Client: The site on my target, a clostridial alpha-ribazole phosphatase, features a tryptophan with arginines for company.

The target reads: MQSTRVYLVRHGETEWNNSGRYQGHSDIALSPNGRRQAELLRERFCRVHLDAVFTSDLRRARETAAIIAAPHGLKINEVPALREINFGVWEGLTYQEIIANHPREWEAWRQDPGATIIPGGESFQQVKERALAAFNGILDRERGRNLLVVAHGGSLRALICGILGLDLTAVWRFRLDNTGVSVVDCYGVHQILVLLNDTHHLEDLGGPDGSGIL

My starting minibinder reads: SFESKLKELEDIIFIALYPNNYYALKEFVKNKVSLEEFKELAQEAVKNSPFITEEIYEKLIKFAEKELK

A model of the two together, with the target as the first chain:
């Protein structure tokens, strides 16, 4: 039985990652360091056979995908359903601003991320539903192929929880770093997470400045 | 109070994991506590959370020493 291998990649760093601001659907570009992270990932992927490339349509994901895919000569397919969680009224705010202005909503979100709808935004359940539907649609069209999918920290966590059948409180229980690589091997409906959040390519940056501490 | 700072630190450790940046942790270390107080808070956070291991505790202390030095 022919497997489909899917490389799941979180976009490179943005300036809002550096300033601790929630991004969601706000269309923030890669920082200079984020571009360098993506260039290191391009080097990692230059010897990996890829058949197709899919990305969230937000700039930070598109730009990361374009950098990685440049040596492969592949069309980049934009998939809006892979967008980050819509953070609604939290977009552009830091943690301190959120707890100062939305403390009850923050606590609800921490306790029940699946059910809690951020005001003006989405819940993780809504993200899981759209991301998983998009992922399954891609698998139906690309059976037996090697795929790159570039998206976001929240949407990929929700997707991985959906793939593994995990309760959505599990979004707090694993890490996805900027340009971190996860791999899912798919055998029909049977899907295996074979790699989670690998950042080996970032060793040349002297390791993450604080980002890999936890 | 110690308890309120502990709650804040536990929340900050969550957000360092989830937007995957360390801005709130930097602010906490620089502006809210001494290094000695941070060590006490981090020790208690290890006791209260199964996901905060001794390895994570050591990394938190190294981070705080770097930011305050």
């Amino acid at each position: 039985m022919q497997s489909t291998r899917v490389y799941l990649v979180r976009h490179g760093e943005t300036e809002w990652n550096n300033s601790g601001r929630y991004q969601g659907h706000s269309d923030i570009a890669l920082s200079p360091n984020g571009r360098r992270q993506a260039e290191l990932l391009r080097e990692r992927f230059c010897r990996v056979h890829l058949d197709a490339v899919f990305t969230s349509d937000l700039r930070r994901a598109r730009e990361t995908a374009a950098i990685i895919a440049a040596p492969h000569g592949l069309k980049i397919n934009e998939v809006p359903a892979l967008r980050e969680i819509n953070f609604g009224v939290w977009e552009g705010l830091t943690y301190q601003e959120i707890i100062a202005n939305h403390p009850r909503e923050w606590e609800a979100w921490r306790q029940d991320p699946g059910a809690t709808i951020i005001p003006g935004g989405e819940s993780f359940q809504q993200v899981k539903e759209r991301a998983l539907a998009a992922f399954n649609g891609i698998l139906d069209r690309e059976r037996g192929r090697n795929l790159l999918v570039v998206a976001h920290g929240g949407s990929l966590r929700a997707l991985i929880c959906g793939i593994l059948g995990l309760d959505l409180t599990a979004v707090w229980r694993f890490r996805l770093d900027n340009t971190g690589v996860s791999v899912v091997d798919c055998y029909g409906v049977h899907q295996i997470l074979v790699l989670l959040n690998d950042t080996h390519h970032l060793e040349d940056l002297g390791g993450p400045d604080g980002s890999g501490i936890l | 109070s110690f308890e309120s700072k502990l709650k804040e630190l536990e929340d900050i450790i969550f957000i360092a994991l989830y937007p995957n940046n360390y801005y709130a942790l930097k602010e906490f270390v620089k502006n809210k506590v001494s290094l000695e107080e941070f060590k006490e808070l981090a020790q208690e956070a290890v006791k209260n959370s199964p996901f905060i291991t001794e390895e994570i505790y050591e990394k938190l202390i190294k981070f705080a020493e770097k930011e305050l030095k």

Consultant: That is the target's W172, which meets the binder's first helix. All structures and binding effects here are computed rather than measured, so they may be mistaken.

Client: Suppose the binder takes Y18→Q and P19→E. What happens to binding?

Consultant: It likely improves, making this variant the working design. Q18 keeps tyrosine's contacts with target R157 and W172 and adds a hydrogen bond to the W172 backbone. Proline offers only a backbone hydrogen bond to target R10, whereas E19 forms salt bridges with R10 and R157. Either substitution could be responsible.

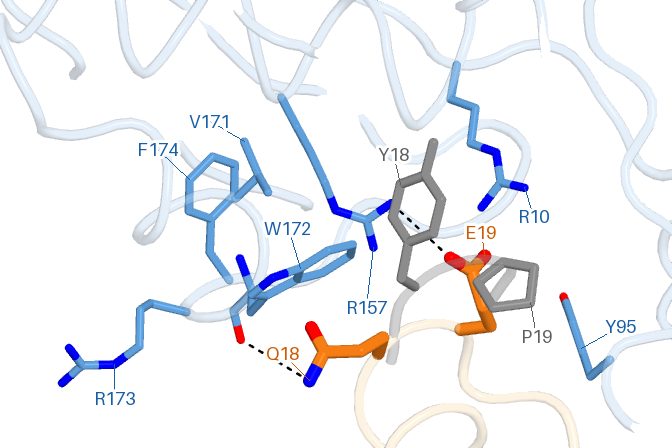
Y18→Q and P19→E near target R10, R157 and W172, with old side chains gray, new ones orange and target residues blue. Each close-up shows one of several predicted models, with close polar atoms joined by dashes; the description keeps to bonds found in a majority of the models.

Client: Claim: adding E8→D, D11→L, F14→I and K32→Y makes a better binder. Agree?

Consultant: Disagree; predicted binding is far worse, so they are dropped. The variant cannot be placed reliably, leaving its contacts unknown. Losing D11's salt bridge to target R110, or F14's ring against R110 and W172, might contribute.

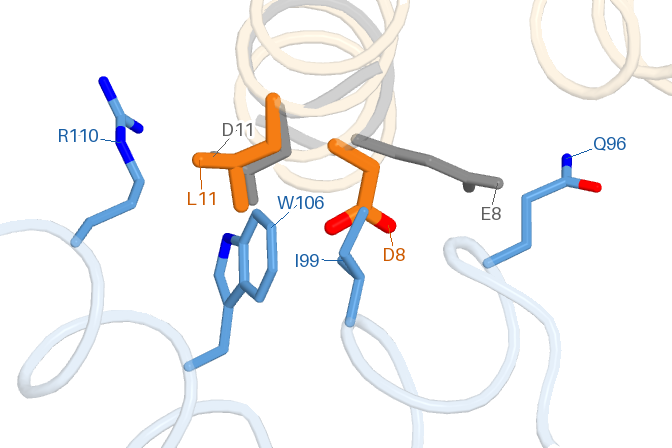
D11→L and E8→D, laid onto the earlier pose, near target Q96, I99, W106 and R110.

Client: Say I introduce Y22→H and Y23→R. How does binding respond?

Consultant: It is predicted to decrease, so both tyrosines stay. Y22 lies along target residues S211 to L214; the smaller histidine bonds to the G210 backbone but loses S211 and G212. R23 only grazes target S19, where Y23 rests. Reduced packing may outweigh the new bond.

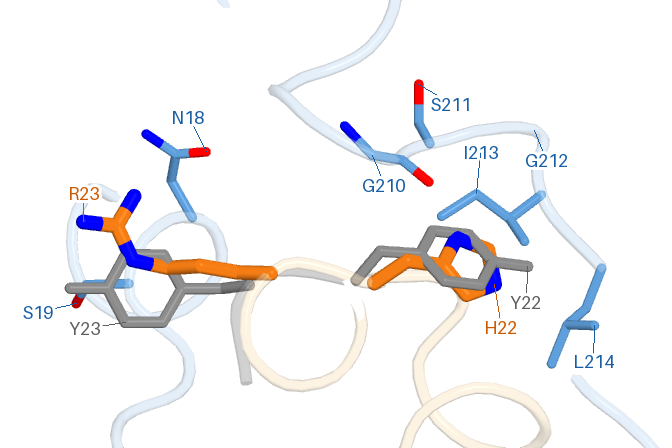
Y22→H and Y23→R near target N18, S19 and G210 to L214.

Client: Would E19→D with N21→T tighten or loosen the grip?

Consultant: Neither, likely, and the working design stands. The shorter D19 pairs with target R157 but not R10, and T21 loses asparagine's hydrogen bond to the target's N17 backbone. Those two links appear dispensable here.

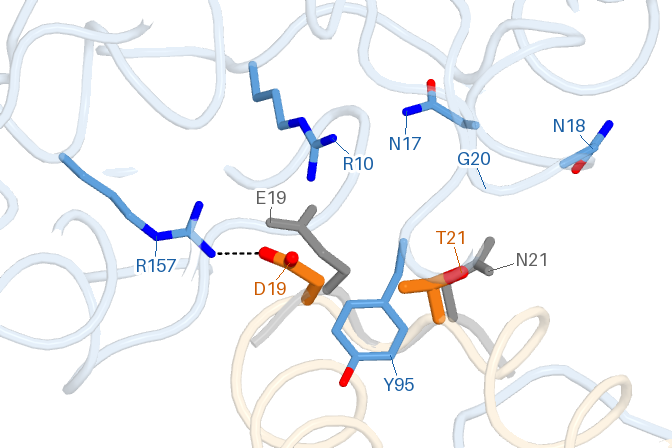
E19→D and N21→T near target R10, N17 and R157.

Client: Would E8→M and F14→W strengthen the grip?

Consultant: Yes, modelled binding strengthens, and both carry forward. E8 hardly reaches target Q96, while the hydrophobic M8 settles against Y95. W14 meets target R110 and W172 as phenylalanine does, perhaps covering them better with its larger ring. Their contributions cannot be separated.

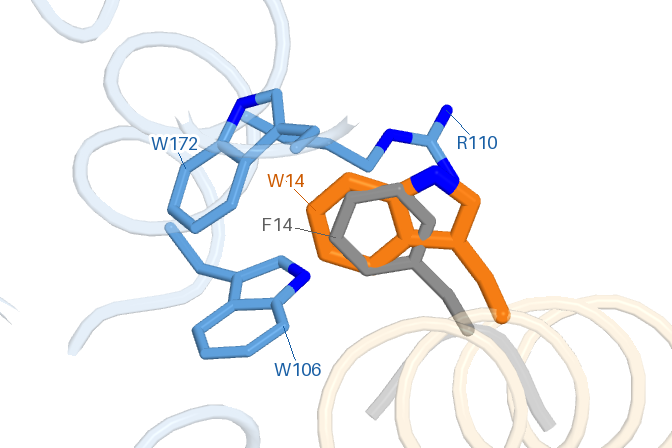
F14→W near target W106, R110 and W172.

Client: Suppose N20→H, K59→R, L60→T and K66→G go in. What follows?

Consultant: Probably little change, so none is kept. H20 turns simple contact with target R175 into hydrogen bonds to R175 and D177. R59 still touches target L214, T60 nearly loses it, and binder position 66 remains off the interface. Gains and losses may cancel.

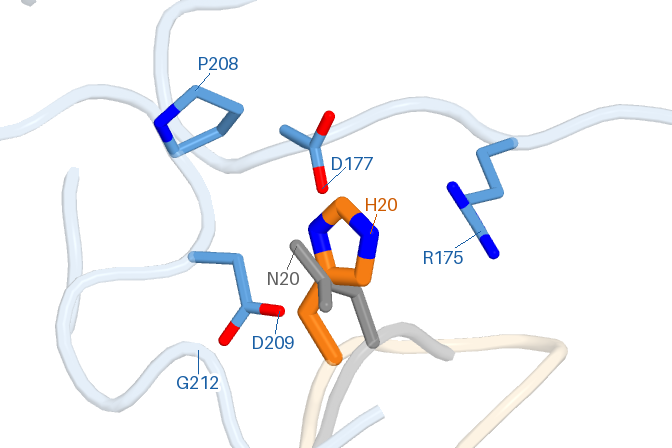
N20→H near target R175, D177, P208 and D209.

Client: Claim: the L17→F, K32→H variant beats the working design. Agree?

Consultant: Disagree; it is predicted to be about equal and is set aside. F17 repeats leucine's backbone bond to target R175 and its packing against L214. H32 engages target Q96 more than lysine does, but other packing, including binder M8 on target Y95, is lost.

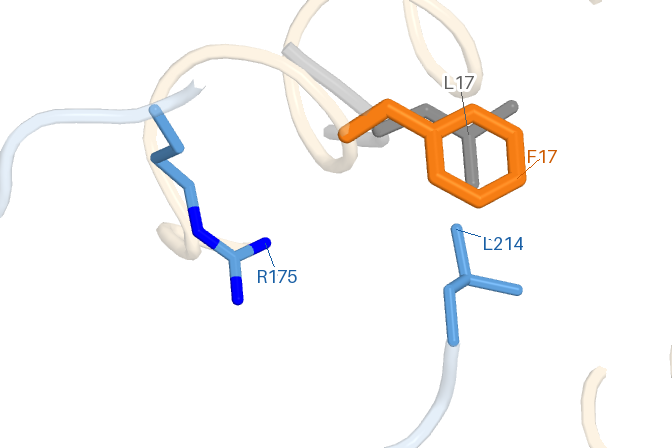
L17→F near target R175 and L214.

Client: What happens if I introduce Y23→L and F63→I?

Consultant: Computed binding decreases, so neither is adopted. L23 contacts target N18 and S19 instead of S19 and G20, while I63 loses phenylalanine's hold on target I213. The pose also shifts, taking binder M8 and D11 off target Y95, so the cause is hard to locate.

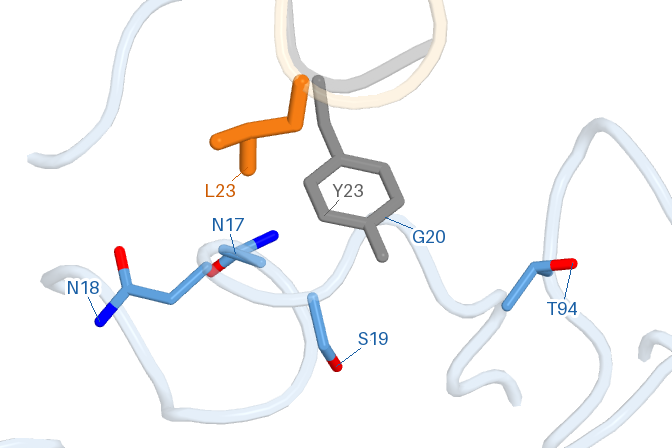
Y23→L near target N18, S19 and G20.

Client: Would N20→G and K32→E tighten or loosen the hold?

Consultant: Tighten it, by prediction, and both join the working design. G20 gives up most contact with target R175, and E32 loses lysine's faint touch on Q96. These contacts don't explain the gain, though binder A24 now meets target Y95 and Q96. Glycine's flexibility might let the loop settle differently.

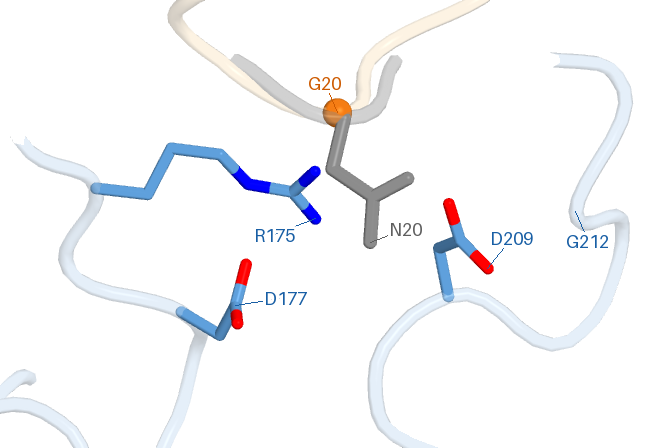
N20→G near target R175, D177 and D209.

Client: Would E19→A and F63→Q strengthen binding?

Consultant: No, the expected grip weakens, so both are discarded. E19 only brushes the target in the working design's current pose, but alanine removes its charge near target R157 and R175. Polar Q63 loses the ring's contact with target I213. Either loss could matter.

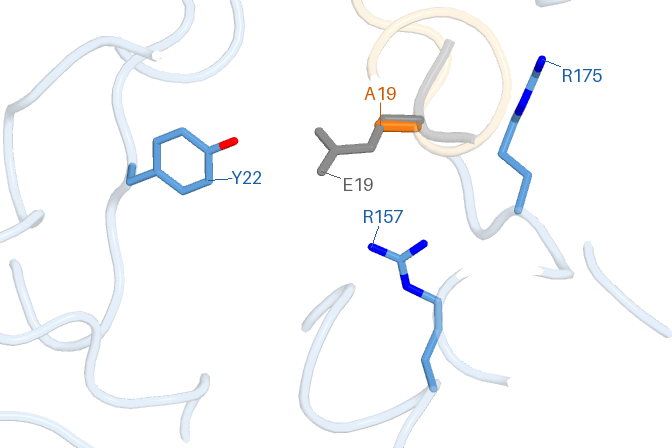
E19→A near the target's Y22, R157 and R175.

Client: Suppose the binder gets D11→A, I12→L, Y22→T and S49→Y. What then?

Consultant: Binding likely improves, and all four carry forward. A11 trades aspartate's hydrogen bonds and R110 salt bridge for packing on target I99, possibly relieving repulsion from target E107. Binder E10 now pairs with R110 instead. Position 12 moves from target Y95 to Q96, T22 retains target I213 and L214, and position 49 stays out of contact. No single substitution can take the credit.

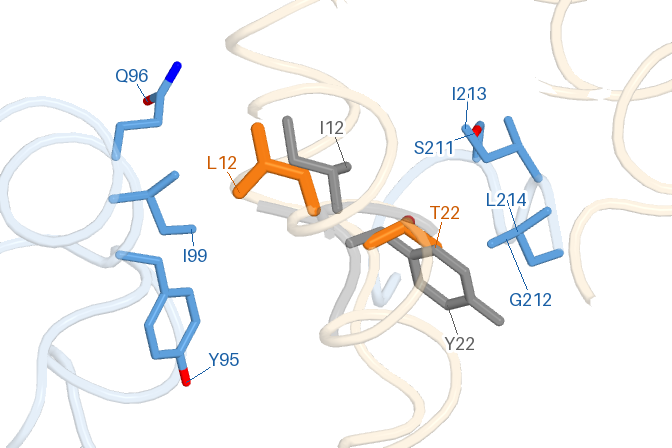
Y22→T and I12→L near target Y95, Q96, I213 and L214.

Client: Claim: Y23→L with K26→Q binds better. Agree?

Consultant: Disagree; the prediction is about equal, so neither stays. L23 keeps target N18 and swaps S19 for D209, while Q26 turns a glancing contact with target S211 into a hydrogen bond. This hints that F63→I is the costlier half of the earlier Y23→L pair, though the backgrounds differ.

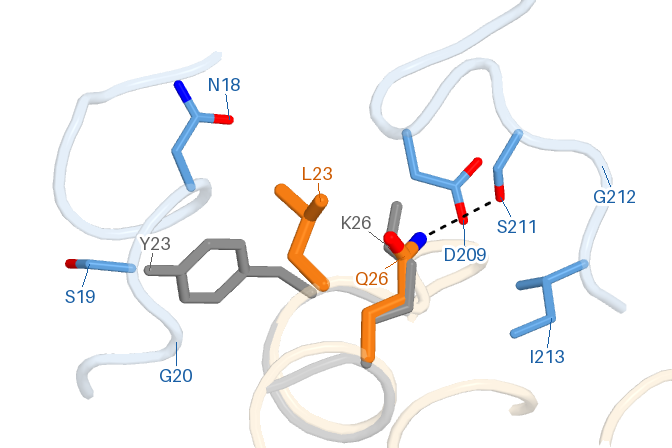
Y23→L and K26→Q near target N18, S19, D209 and S211.

Client: Say I introduce Q18→M and A24→D. What does binding do?

Consultant: It is expected to decrease, leaving the working design unchanged. D24 hydrogen-bonds to the backbone of target Y95 and Q96, which alanine now scarcely reaches, but burying a charge may be costly. M18 keeps the backbone bond to target R157 yet loses W172, and binder E19 loses target R10.

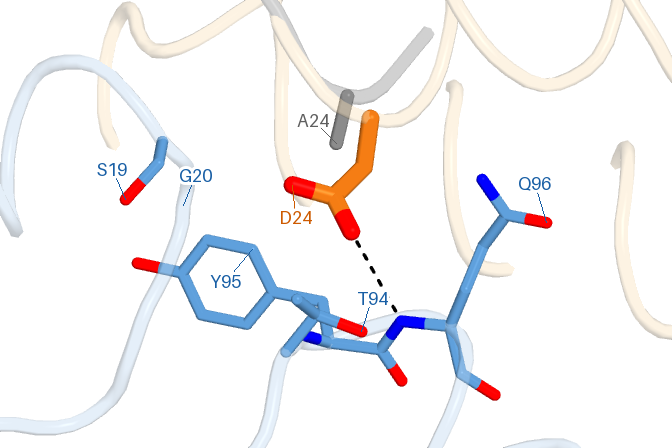
A24→D near target Y95 and Q96.

Client: Would E10→A and L60→V tighten or loosen the grip?

Consultant: Probably loosen it, so E10 and L60 remain. Alanine cannot form the salt bridge to target R110, and the shorter valine largely withdraws from target I213. Binder I56 also loses target L214. Both charge and reach may count.

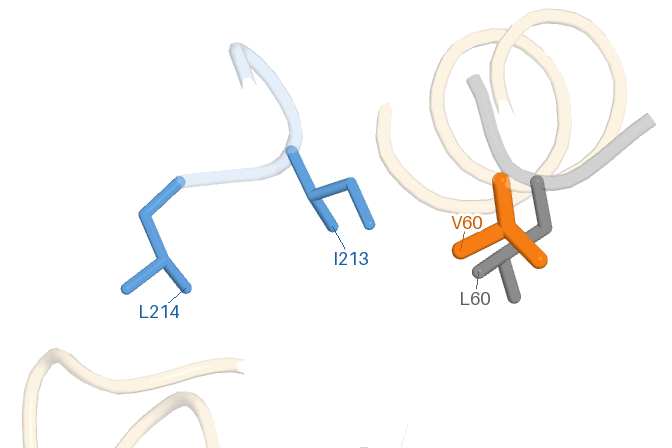
L60→V near target I213 and L214.

Client: Would W14→M, E19→W, N21→T and F28→L strengthen the hold?

Consultant: No, predicted binding is far weaker, and none is retained. M14 loses nearly all of tryptophan's packing against target W106, R110 and W172. W19 lies against target R157 and W172 but forfeits the salt bridges. T21 exchanges the bond to target N17 for contact with Y95, and L28 loses a marginal touch on Q96. The first two substitutions are plausible causes, though neither is isolated.

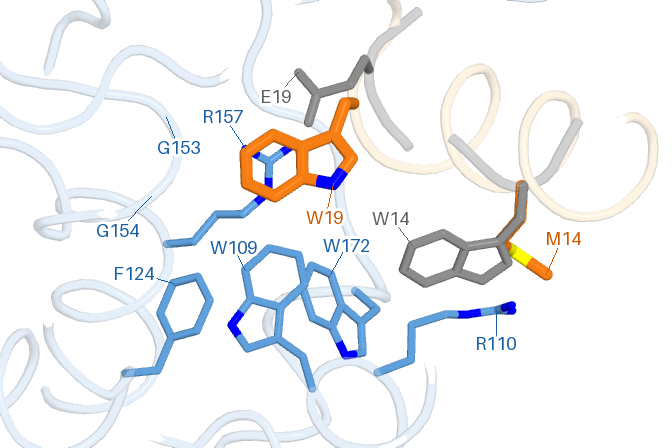
E19→W and W14→M near target R110, R157 and W172.

Client: Which design comes out best overall?

Consultant: The one combining E8→M, D11→A, I12→L, F14→W, Y18→Q, P19→E, N20→G, Y22→T, K32→E and S49→Y. It is predicted to bind far better than the start, with a confidently modelled interface.

Its sequence is: SFESKLKMLEALIWIALQEGNTYALKEFVKNEVSLEEFKELAQEAVKNYPFITEEIYEKLIKFAEKELK

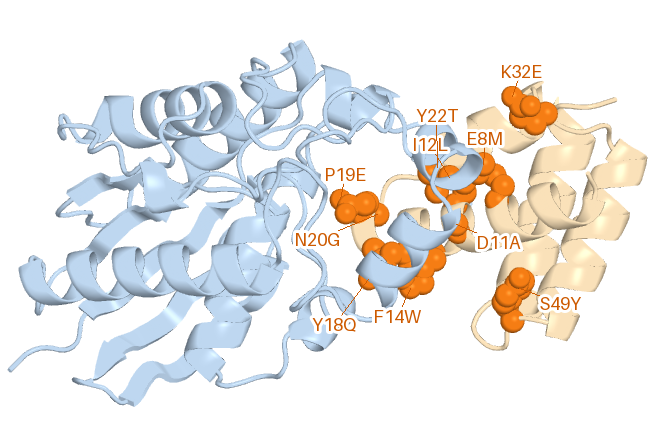
The final complex, with the target pale blue, the binder pale orange and side chains that differ from the start as orange spheres.

Client: So what does this target want from a binder?

Consultant: The predictions favor a first helix with nonpolar side chains at 8, 11, 12 and 15, facing target Y95, Q96, I99 and W106, and a large aromatic at 14 against target W106, R110 and W172. They also favor glutamine at 18 beside target W172, and acids at 10 and 19 facing the target's arginines. Binder L17, T22, L25, I56, L60 and F63 gather around the target's hydrophobic tail, I213 and L214.

Since the substitutions come in groups, the cautions are inferences: avoid removing the rings at binder positions 14 and 63, neutralizing 10 or 19, or placing charges at 23 or 24. An extra hydrogen bond may not repay the packing given up for it.